# Designing a minibinder against a Hyphomicrobium HPt domain protein

A binder at this site must cover a nonpolar patch on neighbouring helices while accommodating the acidic and basic side chains around it. The target is an HPt domain-containing protein from an unclassified Hyphomicrobium, and the binder is a 69-residue, three-helix miniprotein.

Target sequence: MLDNPEMLQSEMTPRVAMPARQPAAIDHVHLRRYTMGDLQLEREVLDLFASELPRTLASLQSASTINDWKMAAHTLKGSARTVGAWRVAAAAVDAERISNAIEDPSGKQAVLVSCERAVREAVGYISALAAPQTPSR

Starting binder: PEDSLFFPELFRAFVKLRRRLRRRGRGPSPEEIEEAYEDLREIYQNFKPDGNDEVEDLFDFFFSVIERA

Predicted starting complex, target first:
């Protein structure tokens, strides 16, 4: 932020005027390939992924065998790539790479934190795009 | 990737299938889950997703949604 003393010489607006524009949690260009601009379908697809990504994360969190871990990580990666949740996909790739996660508690925990954060971001983004239209219990 | 217009149709089919599962009350019975699985398998065969990794990943996700219902 204030990385260079020379910034103070000009009294210009802070350089925060170019904040890191994080890509949206969902890549809408990618999603549009599936919906072709059909906004109703896009909403249905977004709702689908908002409900299913946390369930897949839960499967990863509760995996008790190496096979269950690999299946959950693979599913999370594939679903994330499908919806264009690239940060979720990246975290899921990391999860998939630790082939012995069940016997590596530190590595498993670090990856789960990353996956949880990315999934929470994606779900929050989808929720922010559409106010809850129907309260669903 | 092919110039496939089938993605919207594929997603419409799956969204419709999922809506039917939810419309059947509080949650699907084992028989309803099996029926949905069979319906999804039929959709998969009709789309013939041979060699298209993106479509295979999509169907893997769809099947996981049904299996965890």
């Amino acid at each position: 932020m204030l990385d260079n003393p020379e910034m103070l010489q000009s009294e210009m607006t802070p350089r925060v005027a170019m904040p890191a524009r994080q890509p949206a949690a969902i890549d809408h260009v990618h999603l549009r390939r599936y919906t072709m601009g059909d906004l109703q379908l896009e909403r249905e697809v977004l709702d689908l992924f908002a409900s299913e990504l946390p369930r897949t994360l839960a499967s990863l969190q509760s995996a008790s065998t190496i096979n269950d871990w690999k299946m959950a990580a693979h599913t999370l990666k594939g679903s994330a790539r499908t919806v264009g949740a690239w940060r979720v996909a990246a975290a899921a790739v990391d999860a998939e790479r630790i082939s012995n996660a069940i016997e590596d508690p530190s590595g498993k925990q670090a990856v789960l934190v990353s996956c949880e954060r990315a999934v929470r971001e994606a779900v929050g983004y989808i929720s922010a795009l559409a106010a809850p239209q129907t309260p669903s219990r | 990737p092919e110039d496939s217009l089938f993605f919207p149709e594929l997603f419409r089919a799956f969204v419709k299938l999922r809506r039917r599962l939810r419309r059947r009350g509080r949650g699907p019975s084992p028989e309803e889950i099996e029926e949905a699985y069979e319906d999804l398998r039929e959709i998969y065969q009709n789309f013939k997703p041979d060699g298209n990794d993106e479509v295979e990943d999509l169907f893997d996700f769809f099947f996981s949604v049904i299996e965890r219902a």

All structures and effects on binding here are computational judgments from a structure prediction model, not measurements. Each mutant carries several swaps in the binder and is compared with the reference, the best design so far.

## Mutant 1

Q: What does F7Y/F11W/V65K do?

A: It scores far below the reference, with no reliable binding pose. In the reference, helix 1 sets F7 against target Y34 and F11 against target Y34, L41 and V45, while V65 on helix 3 meets target E52. The larger, more polar rings may fit poorly, but no swap is isolated.

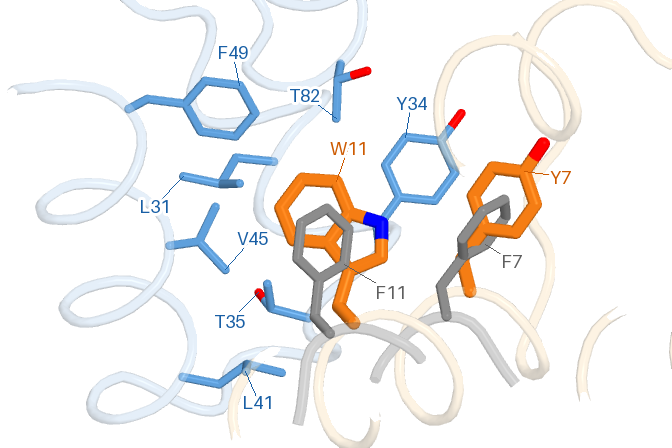
F11W and F7Y near target Y34, L41 and V45, with old side chains gray, new ones orange and target residues blue. The close-ups each come from a single predicted structure, whose polar contacts are dashed; a bond that most other predictions lack is treated as absent in the text.

## Mutant 2

Q: How does F7L/P8K/E54A fare?

A: The predicted effect is negative. L7 keeps target Y34, and K8 adds target T35 and L41. On helix 3, A54 gives up glutamate's salt bridge to target R33 and hydrogen bond to target Y34. These mixed gains and losses leave the cause unclear.

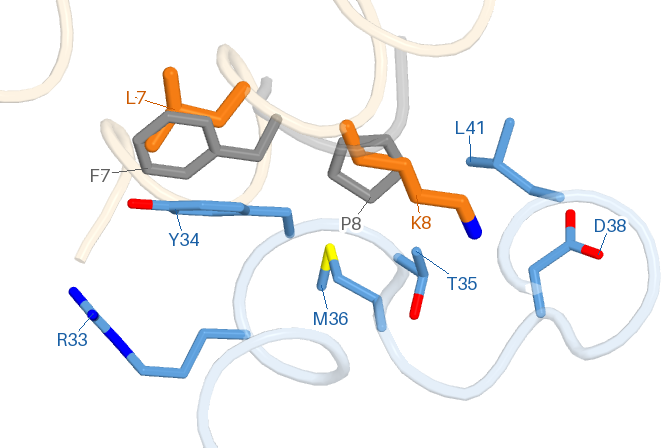
P8K and F7L beside target Y34, T35 and M36.

## Mutant 3

Q: What follows from F7E/P8Q/R12N, all on helix 1?

A: Predicted binding is much weaker, and the binder cannot be placed confidently. The swaps remove nonpolar side chains from target Y34 and M36, along with the arginine that pairs with target D38. Their polar replacements probably cover this surface poorly.

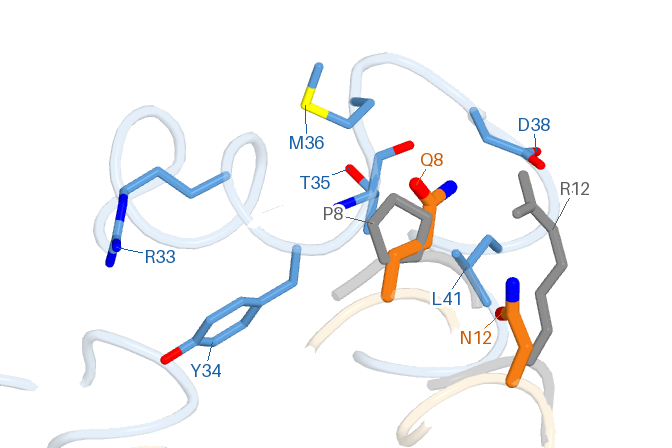
P8Q and R12N laid onto the earlier pose, near target Y34, M36 and D38.

## Mutant 4

Q: How does P1F/F14H/A69S compare?

A: It scores far below the reference and has no dependable pose. The original terminal residues hardly engage the target, whereas F14 rests on target L48. Putting polar histidine against that leucine is a plausible cause.

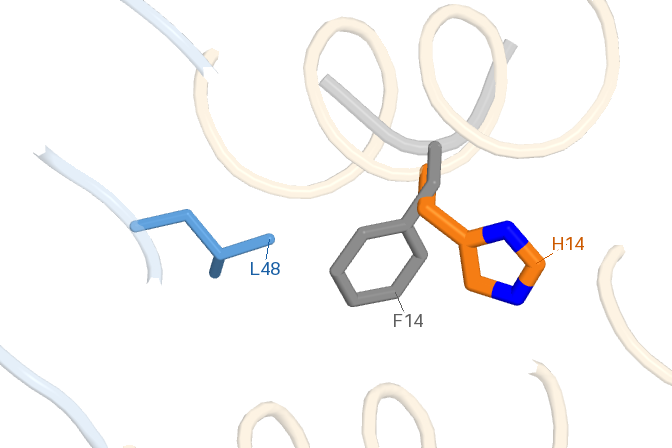
F14H laid onto the earlier pose, beside target L48.

## Mutant 5

Q: What happens with P8K/D60T/R68S?

A: The modelled interface improves, and this becomes the reference. K8 forms a backbone-to-backbone hydrogen bond with target Y34, perhaps because lysine has the amide hydrogen that proline lacks. On helix 3, T60 settles against target H74, T75 and G78, where aspartate only grazed the histidine. S68 trades hydrogen bonds to target T56 and S59 for one to target E52. Any of the three could contribute.

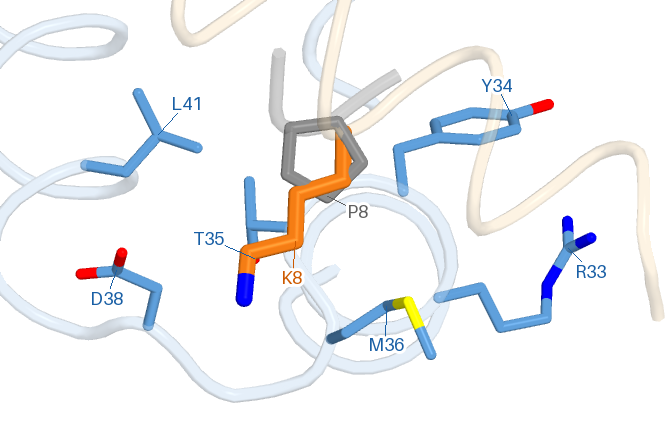
P8K near target Y34, T35 and M36.

## Mutant 6

Q: What is the effect of F7L/R12S/E42R?

A: It is predicted to be very harmful. L7 still touches target Y34, and position 42 on helix 2 makes no lasting contact. S12 loses the salt bridge to target D38 and gains nothing, suggesting that serine is too short to serve here.

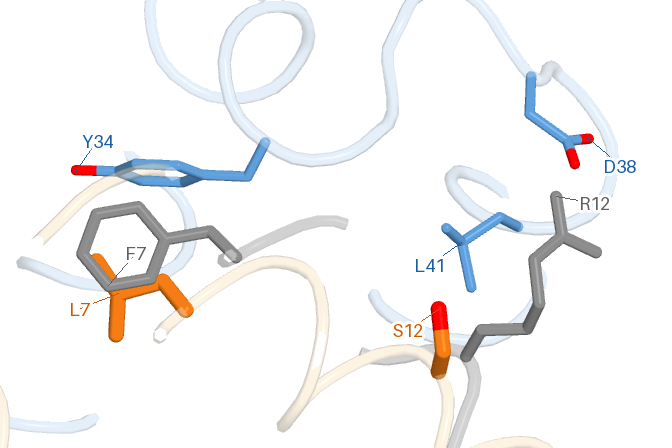
F7L and R12S with target Y34, D38 and L41.

## Mutant 7

Q: Where does S4P/E54A/L58I land?

A: It scores above the reference and is carried forward. I58 keeps a backbone hydrogen bond with target T82 and now leans on target Y34, which A54 largely releases. P4 stays against target M36 but loses serine's hydrogen bond to target R33. Nonpolar packing may outweigh the lost polar contacts.

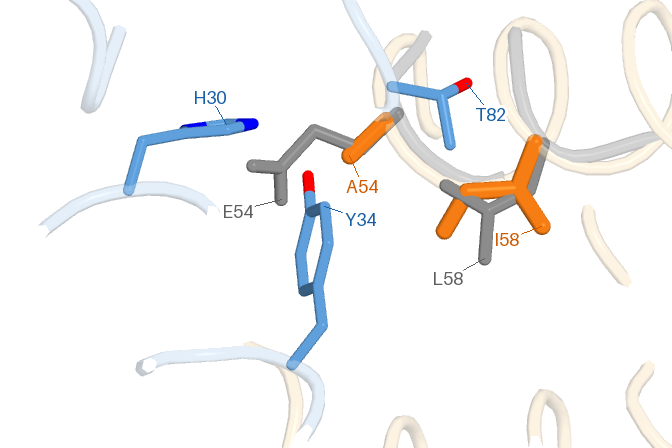
L58I and E54A near target Y34 and T82.

## Mutant 8

Q: What does L5E/F11L/D39E change?

A: Predicted binding is weaker. L11 retains target Y34, L41 and V45 but no longer reaches target T82. E5 puts a charge against nonpolar target M36, while position 39 stays out of contact. Either helix 1 swap could be responsible.

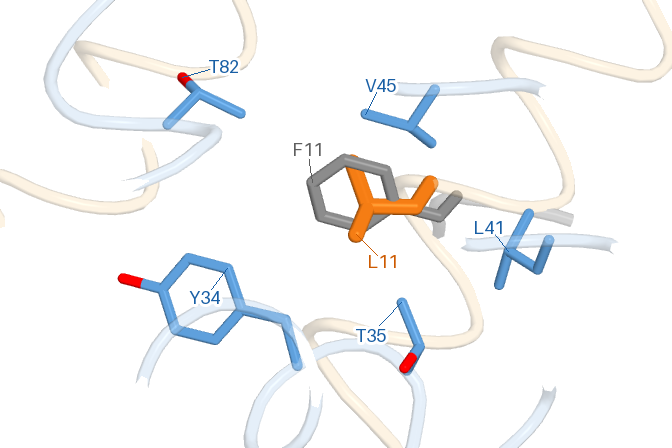
F11L among target Y34, L41, V45 and T82.

## Mutant 9

Q: How does F7Y/F14H/F61I fare?

A: The predicted effect is strongly negative, leaving no trustworthy pose. In the reference, F61 on helix 3 spans target L48, F49, S79 and T82, while F7 and F14 cover target Y34 and L48. Altering all three rings probably disrupts the nonpolar centre of the interface.

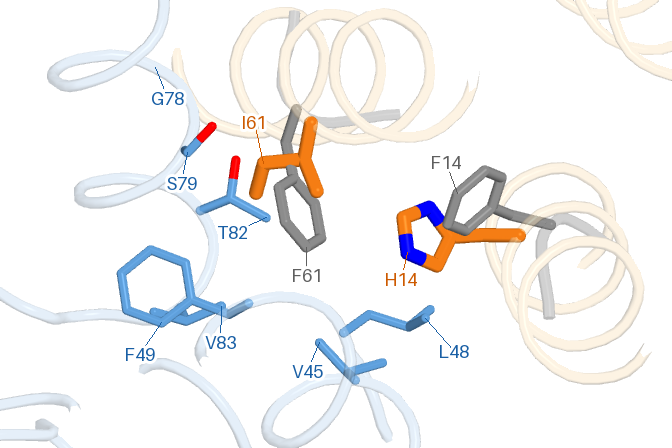
F61I and F14H laid onto the earlier pose, near target L48, F49 and T82.

## Mutant 10

Q: What comes of R41E/D53E/S64T?

A: Predicted binding is stronger, making this the new reference. E53 forms a salt bridge with target R81, plausibly thanks to glutamate's extra reach. T64 exchanges a hydrogen bond to target E52 for packing against target E52 and T75. Position 41 has no steady contact, and the individual effects remain unresolved.

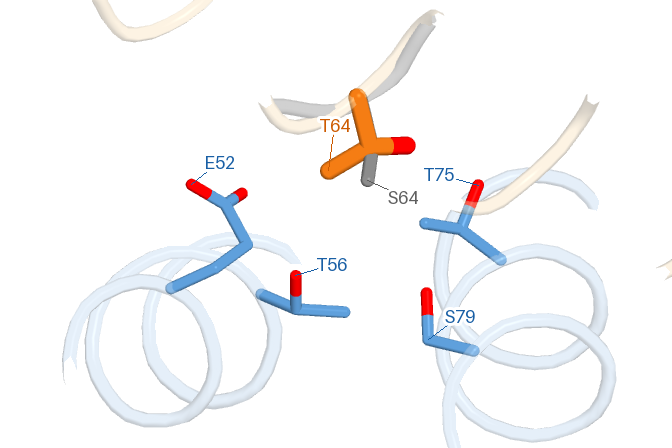
S64T beside target E52 and T75.

## Mutant 11

Q: How does F11S/D57N/I58T compare?

A: The modelled interface deteriorates sharply, and placement becomes uncertain. The swaps strip nonpolar bulk from two positions facing target Y34 and neutralize D57, which pairs with target R81. Both kinds of loss may matter.

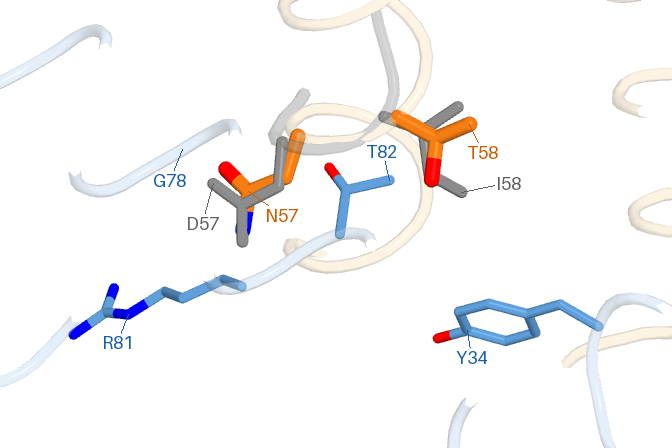
D57N and I58T with target Y34, R81 and T82.

## Mutant 12

Q: What happens with F11L/R12S/E34Q?

A: It scores below the reference. L11 loses target V45 and T82, and S12 only brushes target L41, against which arginine lay. Binder position 34 remains off the interface. The smaller helix 1 side chains seem to leave the surface underfilled.

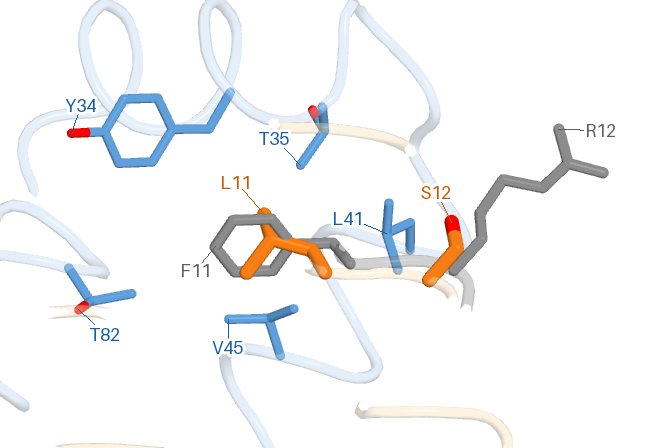
F11L and R12S near target L41, V45 and T82.

## Mutant 13

Q: What does R18V/K48G/V65L do?

A: It is predicted to be harmful. V18 still meets target L48, and L65 keeps target L48 and E52, although binder F14 loses its hold on that leucine. Binder G48 lies in a loop without target contact. The contacts offer no clear explanation.

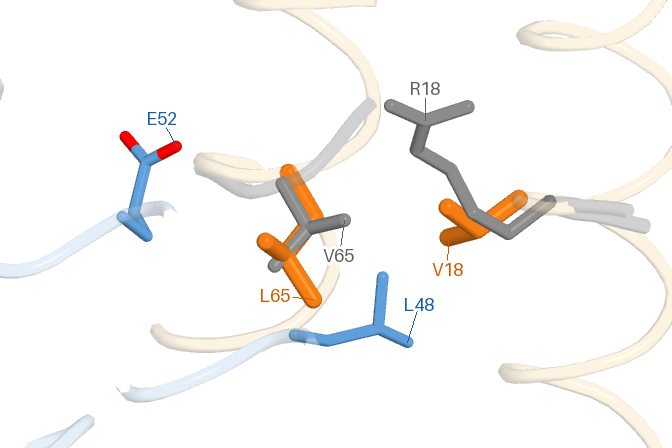
V65L and R18V beside target L48 and E52.

## Mutant 14

Q: Where does P4V/L5N/D57N land?

A: It scores far below the reference. N57 preserves the packing and backbone hydrogen bond but loses the salt bridge to target R81, and binder E53 loses its bridge too. V4 holds target M36, while N5 scarcely reaches it. Lost charge pairing is a likely contributor, possibly alongside poorer coverage of the methionine.

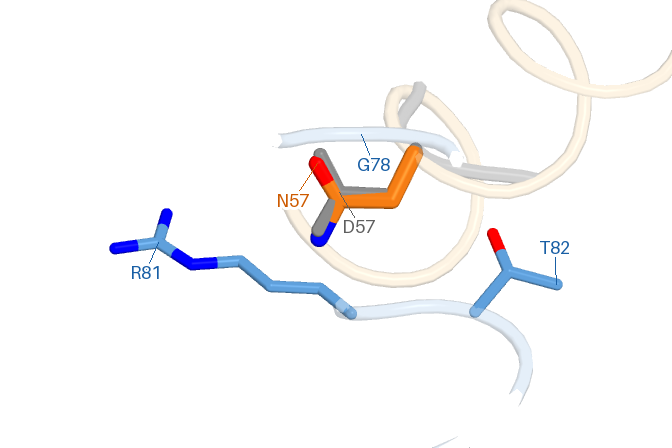
D57N with target G78, R81 and T82.

## Mutant 15

Q: What is the effect of F11L/R12N/D57Y?

A: Predicted binding is far weaker, and no convincing pose emerges. Two side chains facing target L41 shrink, and a bulky neutral ring replaces the aspartate beside target G78 and R81. Crowding and lost charge may compound the thinner packing.

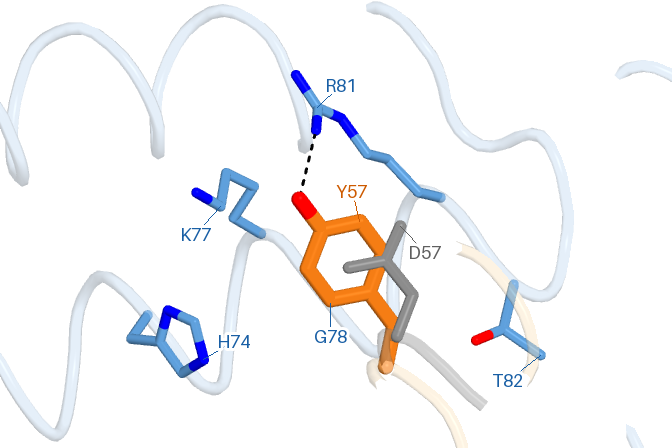
D57Y near target G78, R81 and T82.

## Mutant 16

Q: How does P4M/F7L/R12Q fare?

A: It is predicted to be harmless, scoring about level with the reference, which stays in place. M4 keeps target M36 and adds target R33, L7 retains target Y34, and Q12 still lies against target L41. These positions appear to tolerate swaps that preserve their packing.

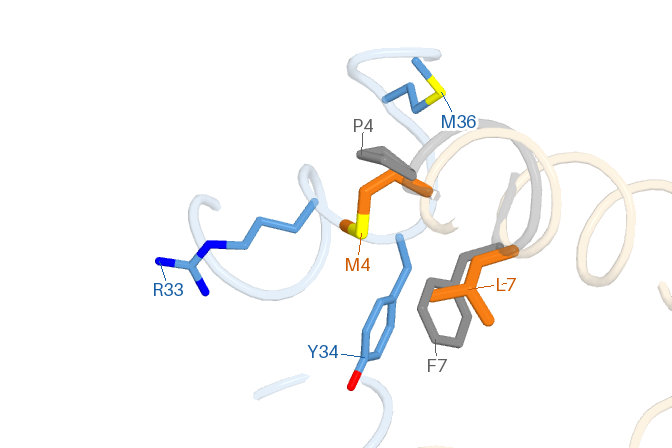
P4M and F7L beside target R33, Y34 and M36.

## What the target wants

The best design is mutant 10, which carries S4P/P8K/R41E/D53E/E54A/L58I/D60T/S64T/R68S. It scores far above the start, and its interface is confidently predicted.

Final binder: PEDPLFFKELFRAFVKLRRRLRRRGRGPSPEEIEEAYEDLEEIYQNFKPDGNEAVEDIFTFFFTVIESA

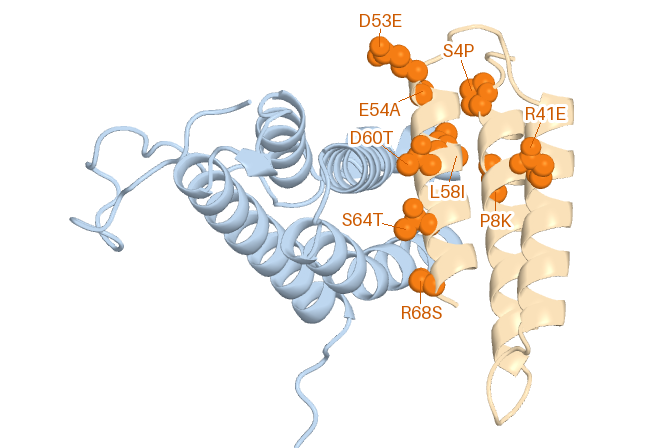
The final complex, with the target pale blue, the binder pale orange and side chains that differ from the start as orange spheres.

The predictions favor a nonpolar centre, with binder F11, F14 and F61 covering target Y34, L41, V45, L48 and F49, supported by I58. At the edges, they favor acidic residues at binder positions 53 and 57 facing target R81, and nonpolar ones at 4 and 5 against target M36. The best design also uses K8 to bond with target Y34 and D38, threonines at 60 and 64 against target T75, and S68 to bond with target E52.

Binder position 7 can apparently take leucine and position 12 glutamine. The predictions argue against replacing F11, putting histidine at 14, shortening position 12 to serine or asparagine, or removing the charge at 57. Because every mutant combines swaps, each of these preferences is an inference.